How does a binder grip a surface where aromatic and aliphatic side chains lie among charges of both signs? Covering the oily patches means also covering polar groups that would otherwise keep their water. This is the problem posed by [ribosomal protein bS18]-alanine N-acetyltransferase from a Pseudomonadota bacterium, and our binder is a nanobody.

Target sequence: MREHDIPSVVAIERRCYDFPWSVAVFSDCLCVGYCCWTIFQSSDMAGYGIMTVAAQECHILNICVDLEFRRQGYAGTLLDRLLESAASNCAKTAYLEVRPSNRAALKLYIGAGFTQKSARPRYYPAQNGREDALVLRKQIGRQ

Starting nanobody: QVQLQESGGGLVQAGGSLRLSCAASGNLISPLDMGWYRQAPGKEREFVAAIDSRGGTSYADSVKGRFTISRDNAKNTVYLQMNSLKPEDTAVYYCASILFDYWGQGTQVTVSS

In silico complex, binder last:
């Protein structure tokens, strides 16, 4: 992902979320050197992924695939690319946070070999109350 | 690694206001879900307010209408505006990031009757 990709990224973000990340959030991620990947079908952006790597861990912050490109393996390909980049940056463990109600994301992560590390009761904000936060973990690389 | 520092606590009369700040360092908070929690002496830590990375907010019933959580991503800071304070709001207030399970050291809020 480069600065000139951000308009296309934000367009996808706005289609995927009622309250999307702003241009400024994506720009900040690039500026501080987070791993920011885009995936294309030909010349069309299909999705993006954002993660941090520090202290031998990576934390996956956002994976999104545009509605018309779903169920074609792009989310899995993005996740694999992020984990490869994390391994190249000496990360040994990947973490992410997911709402139990996000069944599609949960299925993706479990299918990719993530397991539940913990649950945080009543910590997530929600429009209609609070729901648990699930923290998922995966060991990275061949050891 | 996010490091969190709370400030803005103190002693205030019932009905008064305080603004708590949570300054983060070592990482961005703009892509993170952040929250405020509190612990009174002899009680369990309880949820107060949360703000997600997309600006969605949630509040404990005991503080709705009185407290407002906000974020300033340019300053890497989360705020808790506390109005109409009551003696039962007396606690140590903690800022937290759920994903990293990081907690600040806390700031004392004391509301006198």

All structures and outcomes here are computed, with no experimental confirmation. Numbering runs sequentially along each chain and follows no antibody scheme.

## Positions 28 and 54

With glutamate in place of Leu28 in CDR1 and tyrosine in place of Arg54 in CDR2, should the mutant outperform the starting nanobody?

Prediction: No, it underperforms, and we keep the original.

Leu28 rests against the target's Asp28, Val32 and Tyr34, while Arg54 pairs with target Glu13 beside an aromatic cluster. The mutant cannot be placed reliably. Charge repulsion or the missing salt bridge could be responsible, but we cannot separate the two edits.

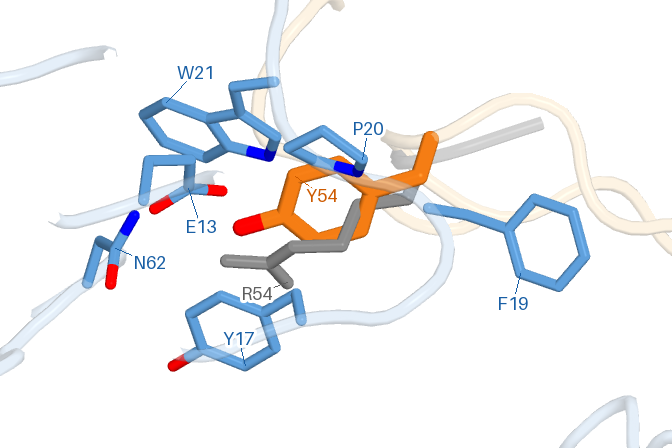
Tyrosine in place of Arg54, overlaid on the earlier pose near target Glu13, Phe19 and Trp21, with the old side chain gray, the new orange and target residues blue. Each close-up shows one of several predicted models, with close polar atoms joined by dashes; the discussion ignores those that don't recur across predictions.

## Positions 28 and 32

Which way does predicted binding move with proline in place of Leu28 and tryptophan in place of Leu32, both in CDR1?

Prediction: Upward, and both edits carry forward.

Proline still touches target Asp28 and Val32 but leaves Tyr34. Where Leu32 grazes target Leu61, tryptophan grazes Tyr34. Hydrogen bonds also change: binder Ser30 gains one to target Asp28 and Ser58 one to the target's Arg122 backbone, while Asn27 loses its bond to target Tyr34. The loop may sit better, though neither edit alone can take the credit.

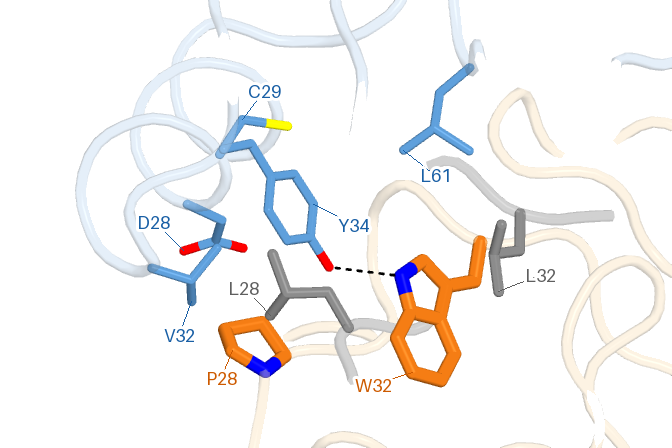
Proline in place of Leu28 and tryptophan in place of Leu32, with target Asp28, Val32, Tyr34 and Leu61.

## Lysine at 33

Is lysine in place of Asp33, in CDR1, favourable or unfavourable?

Prediction: Favourable; this becomes the best design so far.

Aspartate hydrogen-bonds to target Tyr123 but sits near another acid, target Glu97. Lysine only brushes Glu97 and Tyr124 of the target, in a shifted pose. Relief of repulsion plausibly outweighs the lost bond.

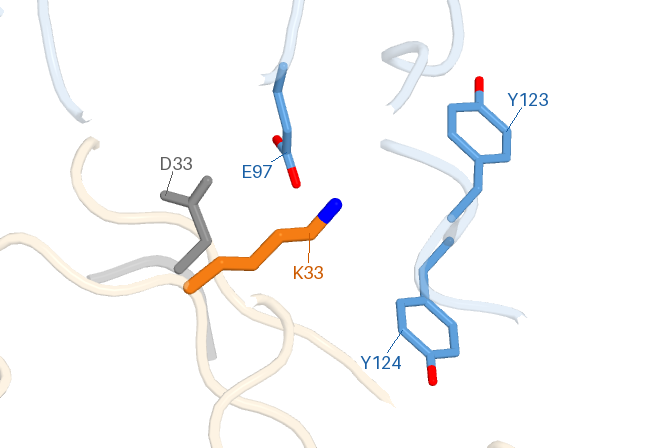
Lysine in place of Asp33, with target Glu97, Tyr123 and Tyr124.

## Alanine at 54

Good or bad for modelled binding: alanine in place of Arg54?

Prediction: Very bad, so arginine stays.

Arginine forms a salt bridge with target Glu13, hydrogen-bonds to the backbone of Phe19, and lies against Tyr17, Phe19 and Trp21. A methyl group can supply little of this, and the mutant finds no dependable pose.

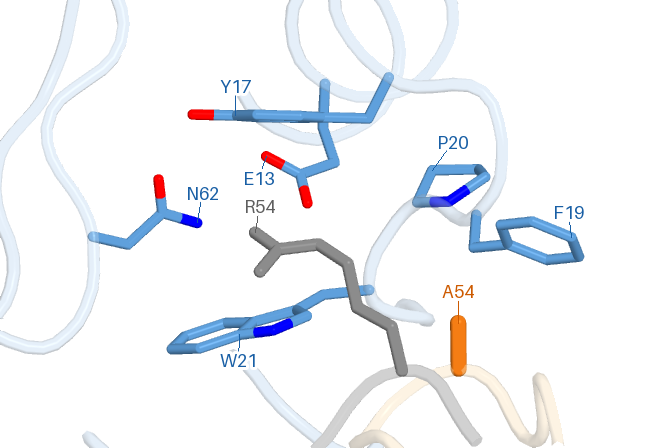
Alanine in place of Arg54, with target Glu13, Tyr17, Phe19 and Trp21.

## Methionine at 54

Suppose the best design so far takes methionine in place of Arg54: where is binding expected to go?

Prediction: Sharply downward, and we drop the edit.

Methionine is long enough to lie against the aromatic rings, yet the pose is again uncertain. Length seems insufficient without arginine's charge and hydrogen-bond donors.

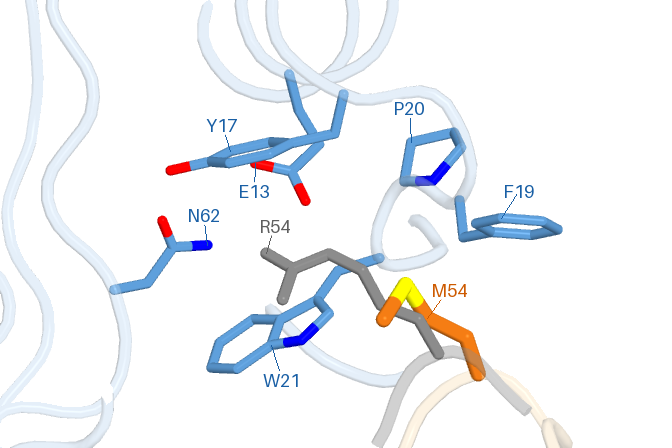
Methionine in place of Arg54, with target Glu13, Tyr17, Phe19 and Trp21.

## Aspartate at 28

Does aspartate in place of Pro28 outperform the best design so far?

Prediction: No, it falls far short, and proline remains.

Proline contacts the target's Asp28 and Val32, whereas the mutant has no trustworthy placement. Both mutants with an acid here fare worse, suggesting that a carboxylate is unwelcome beside an acidic and a hydrophobic neighbour.

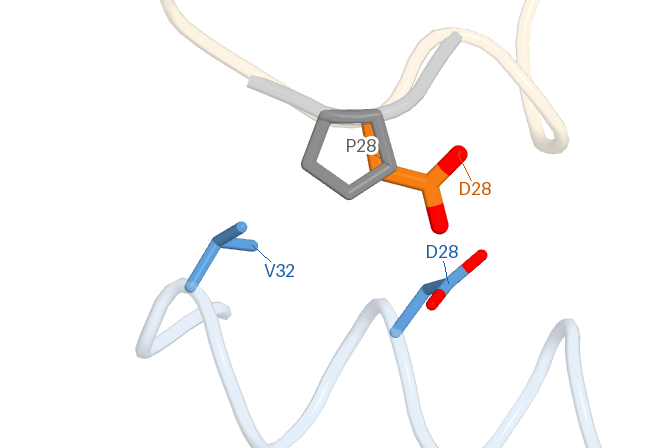
Aspartate in place of Pro28, overlaid on the earlier pose, with target Asp28 and Val32.

## Positions 58 and 100

Are glutamate in place of Ser58 in CDR2 and arginine in place of Phe100 in CDR3 favourable together?

Prediction: Unfavourable; neither is kept.

Serine hydrogen-bonds to the backbone of target Pro125; in the shifted pose, glutamate approaches the like charge of target Asp132. Phenylalanine leans on target Thr52 and His59, and arginine keeps the His59 contact while hydrogen-bonding to Thr52. Either the repulsion or the lost ring could explain the decline.

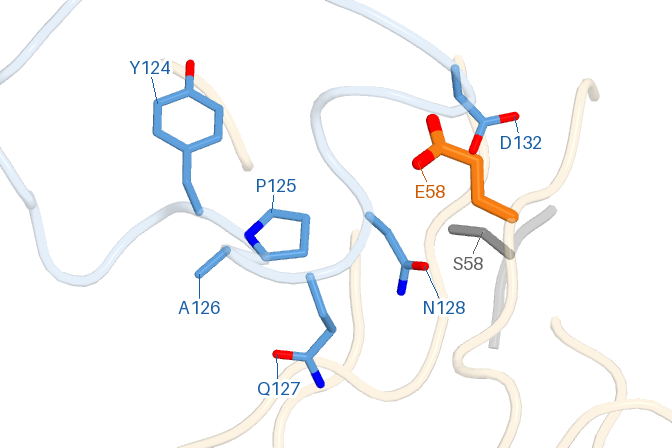
Glutamate in place of Ser58, with target Pro125, Ala126 and Asp132.

## Glutamine at 52

Is glutamine in place of Asp52, in CDR2, good or bad?

Prediction: Very bad, so we retain aspartate.

Aspartate makes only glancing contact with target Arg99, and the mutant yields no convincing pose. Lost charge attraction may contribute, but the contacts do not explain so large an effect.

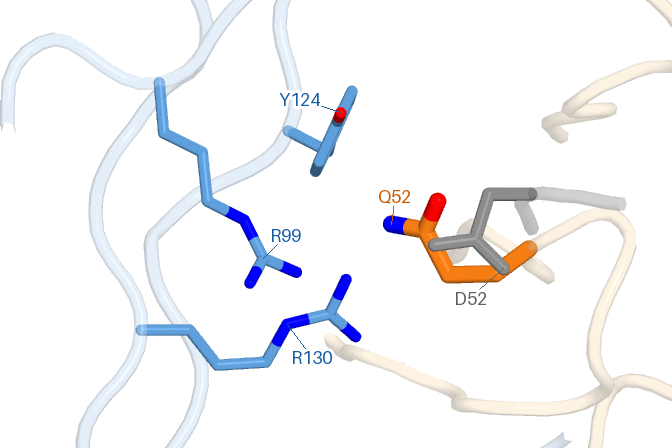
Glutamine in place of Asp52, with target Arg99, Tyr124 and Arg130.

## Arginine at 33

If we put arginine in place of Lys33, which way would computed binding move?

Prediction: Upward, and we adopt the edit.

Lysine scarcely reaches the target. With a shift in pose, arginine forms salt bridges to target Glu97, Glu131 and Asp132 and touches Ala133, while binder Trp32 and Leu99 gain packing. Since the charge is unchanged, the broad guanidinium group probably spans this acidic cluster better than an amine.

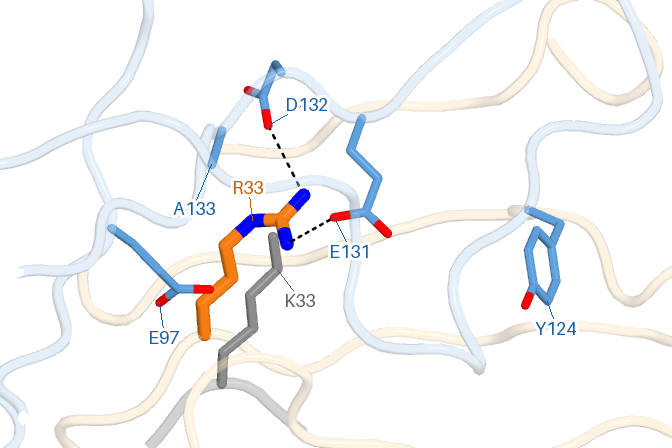
Arginine in place of Lys33, with target Glu97, Glu131, Asp132 and Ala133.

## Histidine at 99

Does histidine in place of Leu99, in CDR3, beat the best design so far?

Prediction: No, it does far worse, and leucine stays.

Leucine nestles among target His59, Tyr95, Leu96 and Glu97, with backbone hydrogen bonds to His59 and Arg120. Histidine bonds to Glu97 and touches Val135, but the pose shifts and the other contacts disappear. The new polar bond apparently cannot repay that loss.

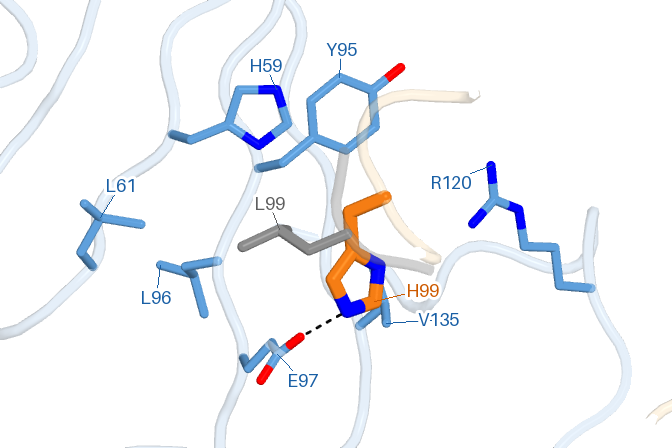
Histidine in place of Leu99, with target His59, Tyr95, Glu97 and Val135.

## Arginine at 56

In which direction does arginine in place of Gly56, in CDR2, move predicted binding?

Prediction: Upward; the edit carries forward.

Glycine hardly meets target Arg99, whereas arginine lies against both Arg99 and Phe19. Binder Phe47 also gains a backbone hydrogen bond to target Tyr123. Added contact seems to outweigh bringing two positive charges together.

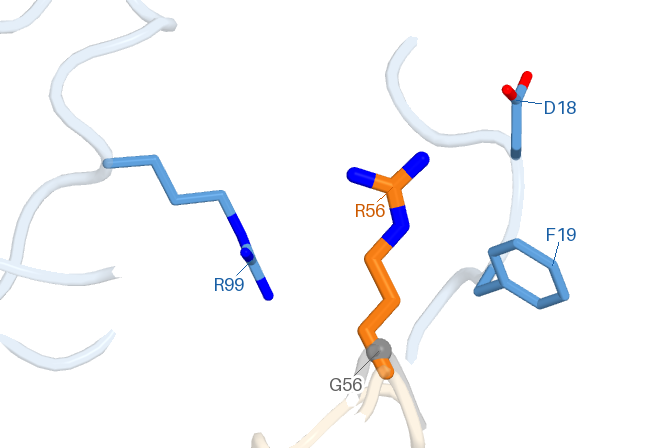
Arginine in place of Gly56, with target Asp18, Phe19 and Arg99.

## Aspartate at 100

Is aspartate in place of Phe100 favourable or unfavourable?

Prediction: Strongly unfavourable, so phenylalanine remains.

The ring covers target Thr52, His59 and Leu61. Aspartate trades this for a salt bridge to target Arg120, the pose moves, and binder Arg33 loses its bridge to target Asp132. An ion pair looks a poor substitute for this packing.

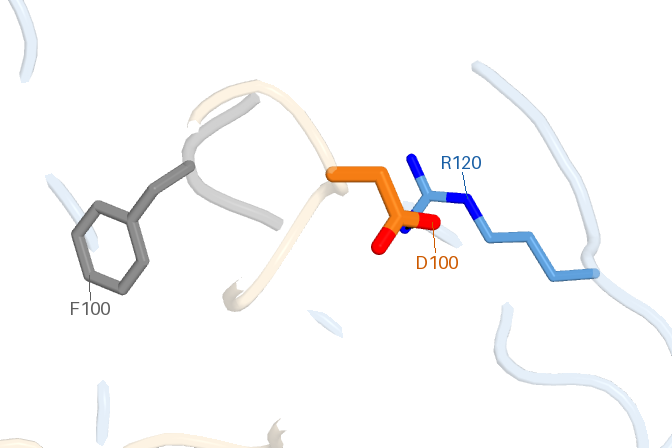
Aspartate in place of Phe100 near target Arg120, with the old binder overlaid on the new pose.

## Lysine at 56

Good or bad: lysine in place of Arg56?

Prediction: Neither; the result is about level, and we keep arginine.

Lysine still lies against target Arg99, but the contact with target Phe19 and binder Phe47's hydrogen bond both vanish. Neither appears essential, which points to the Arg99 contact as the useful feature.

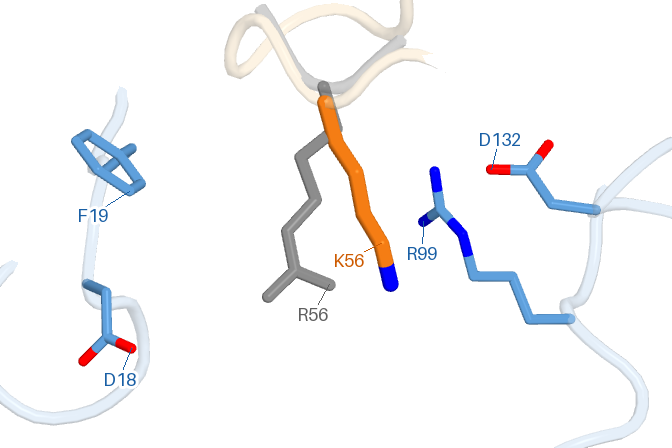
Lysine in place of Arg56, with target Phe19 and Arg99.

## Glycine at 27

With glycine in place of Asn27, in CDR1, where would modelled binding go?

Prediction: Probably nowhere, and asparagine stays.

Asparagine touches target Val32, while glycine makes no lasting contact. That touch seems dispensable, perhaps because binder Pro28 also covers Val32.

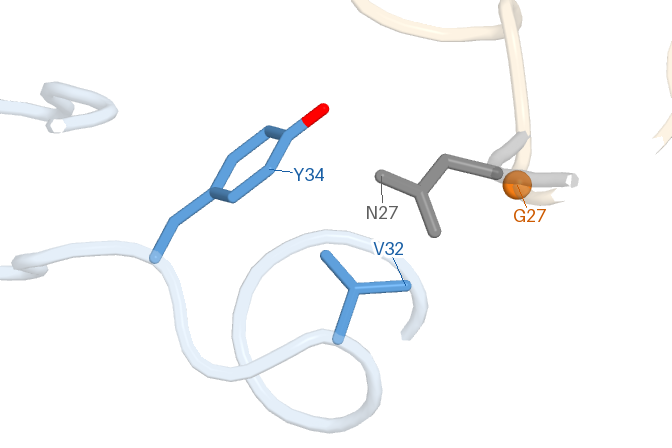
Glycine in place of Asn27, with target Val32 and Tyr34.

## Arginine at 99

Does arginine in place of Leu99 outperform the best design so far?

Prediction: No, it underperforms badly and is discarded.

Arginine gains a salt bridge to target Glu97 and a hydrogen bond to the Ile60 backbone, but gives up leucine's contacts with target His59, Tyr95 and Arg120. Binder Arg33 and Tyr37 also lose polar bonds. As with histidine, nonpolar fit seems to matter more than pairing with Glu97.

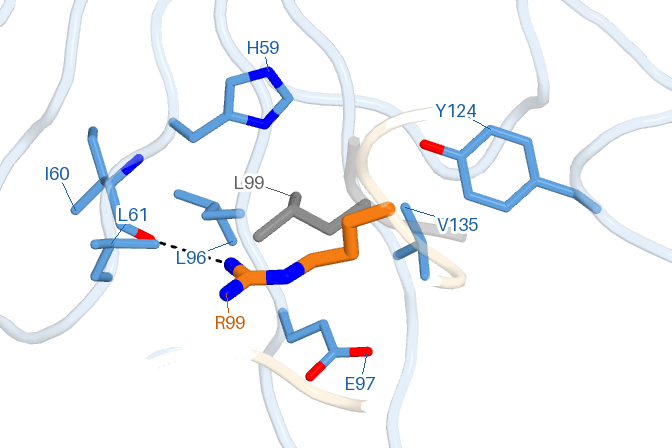
Arginine in place of Leu99, with target His59, Ile60, Leu96 and Glu97.

## What does this target want?

The best design overall carries Pro28, Trp32, Arg33 and Arg56, and is predicted to bind far better than the start, with a confidently modelled interface.

Final sequence: QVQLQESGGGLVQAGGSLRLSCAASGNPISPWRMGWYRQAPGKEREFVAAIDSRGRTSYADSVKGRFTISRDNAKNTVYLQMNSLKPEDTAVYYCASILFDYWGQGTQVTVSS

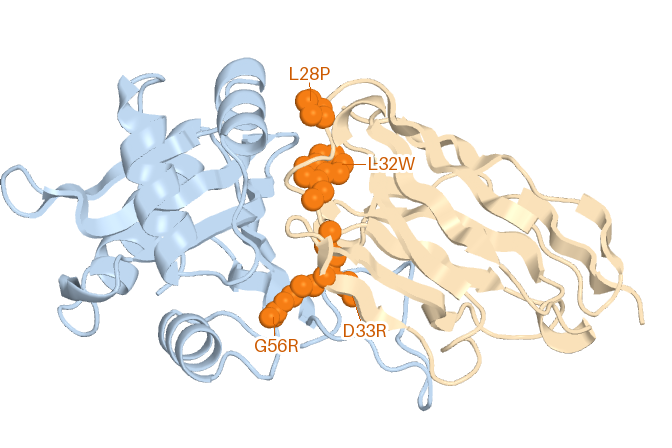
The final complex, with the target pale blue, the binder pale orange and the changed side chains as orange spheres.

The predictions favour arginine at binder position 54, against target Glu13 and its aromatic neighbours, and at 33, facing target Glu97, Glu131 and Asp132. They favour binder Asp52, which forms a salt bridge with target Arg99 in the final complex, and hydrophobic Leu99 and Phe100 on the strands around target His59.

Binder position 56 takes arginine or lysine about equally well, Pro28 and Trp32 are supported as a pair, and position 27 tolerates losing its side chain. The predictions argue against acids at 28, 33 and 100, neutral replacements at 52 and 54, and trading CDR3's hydrophobic packing for a new hydrogen bond or salt bridge.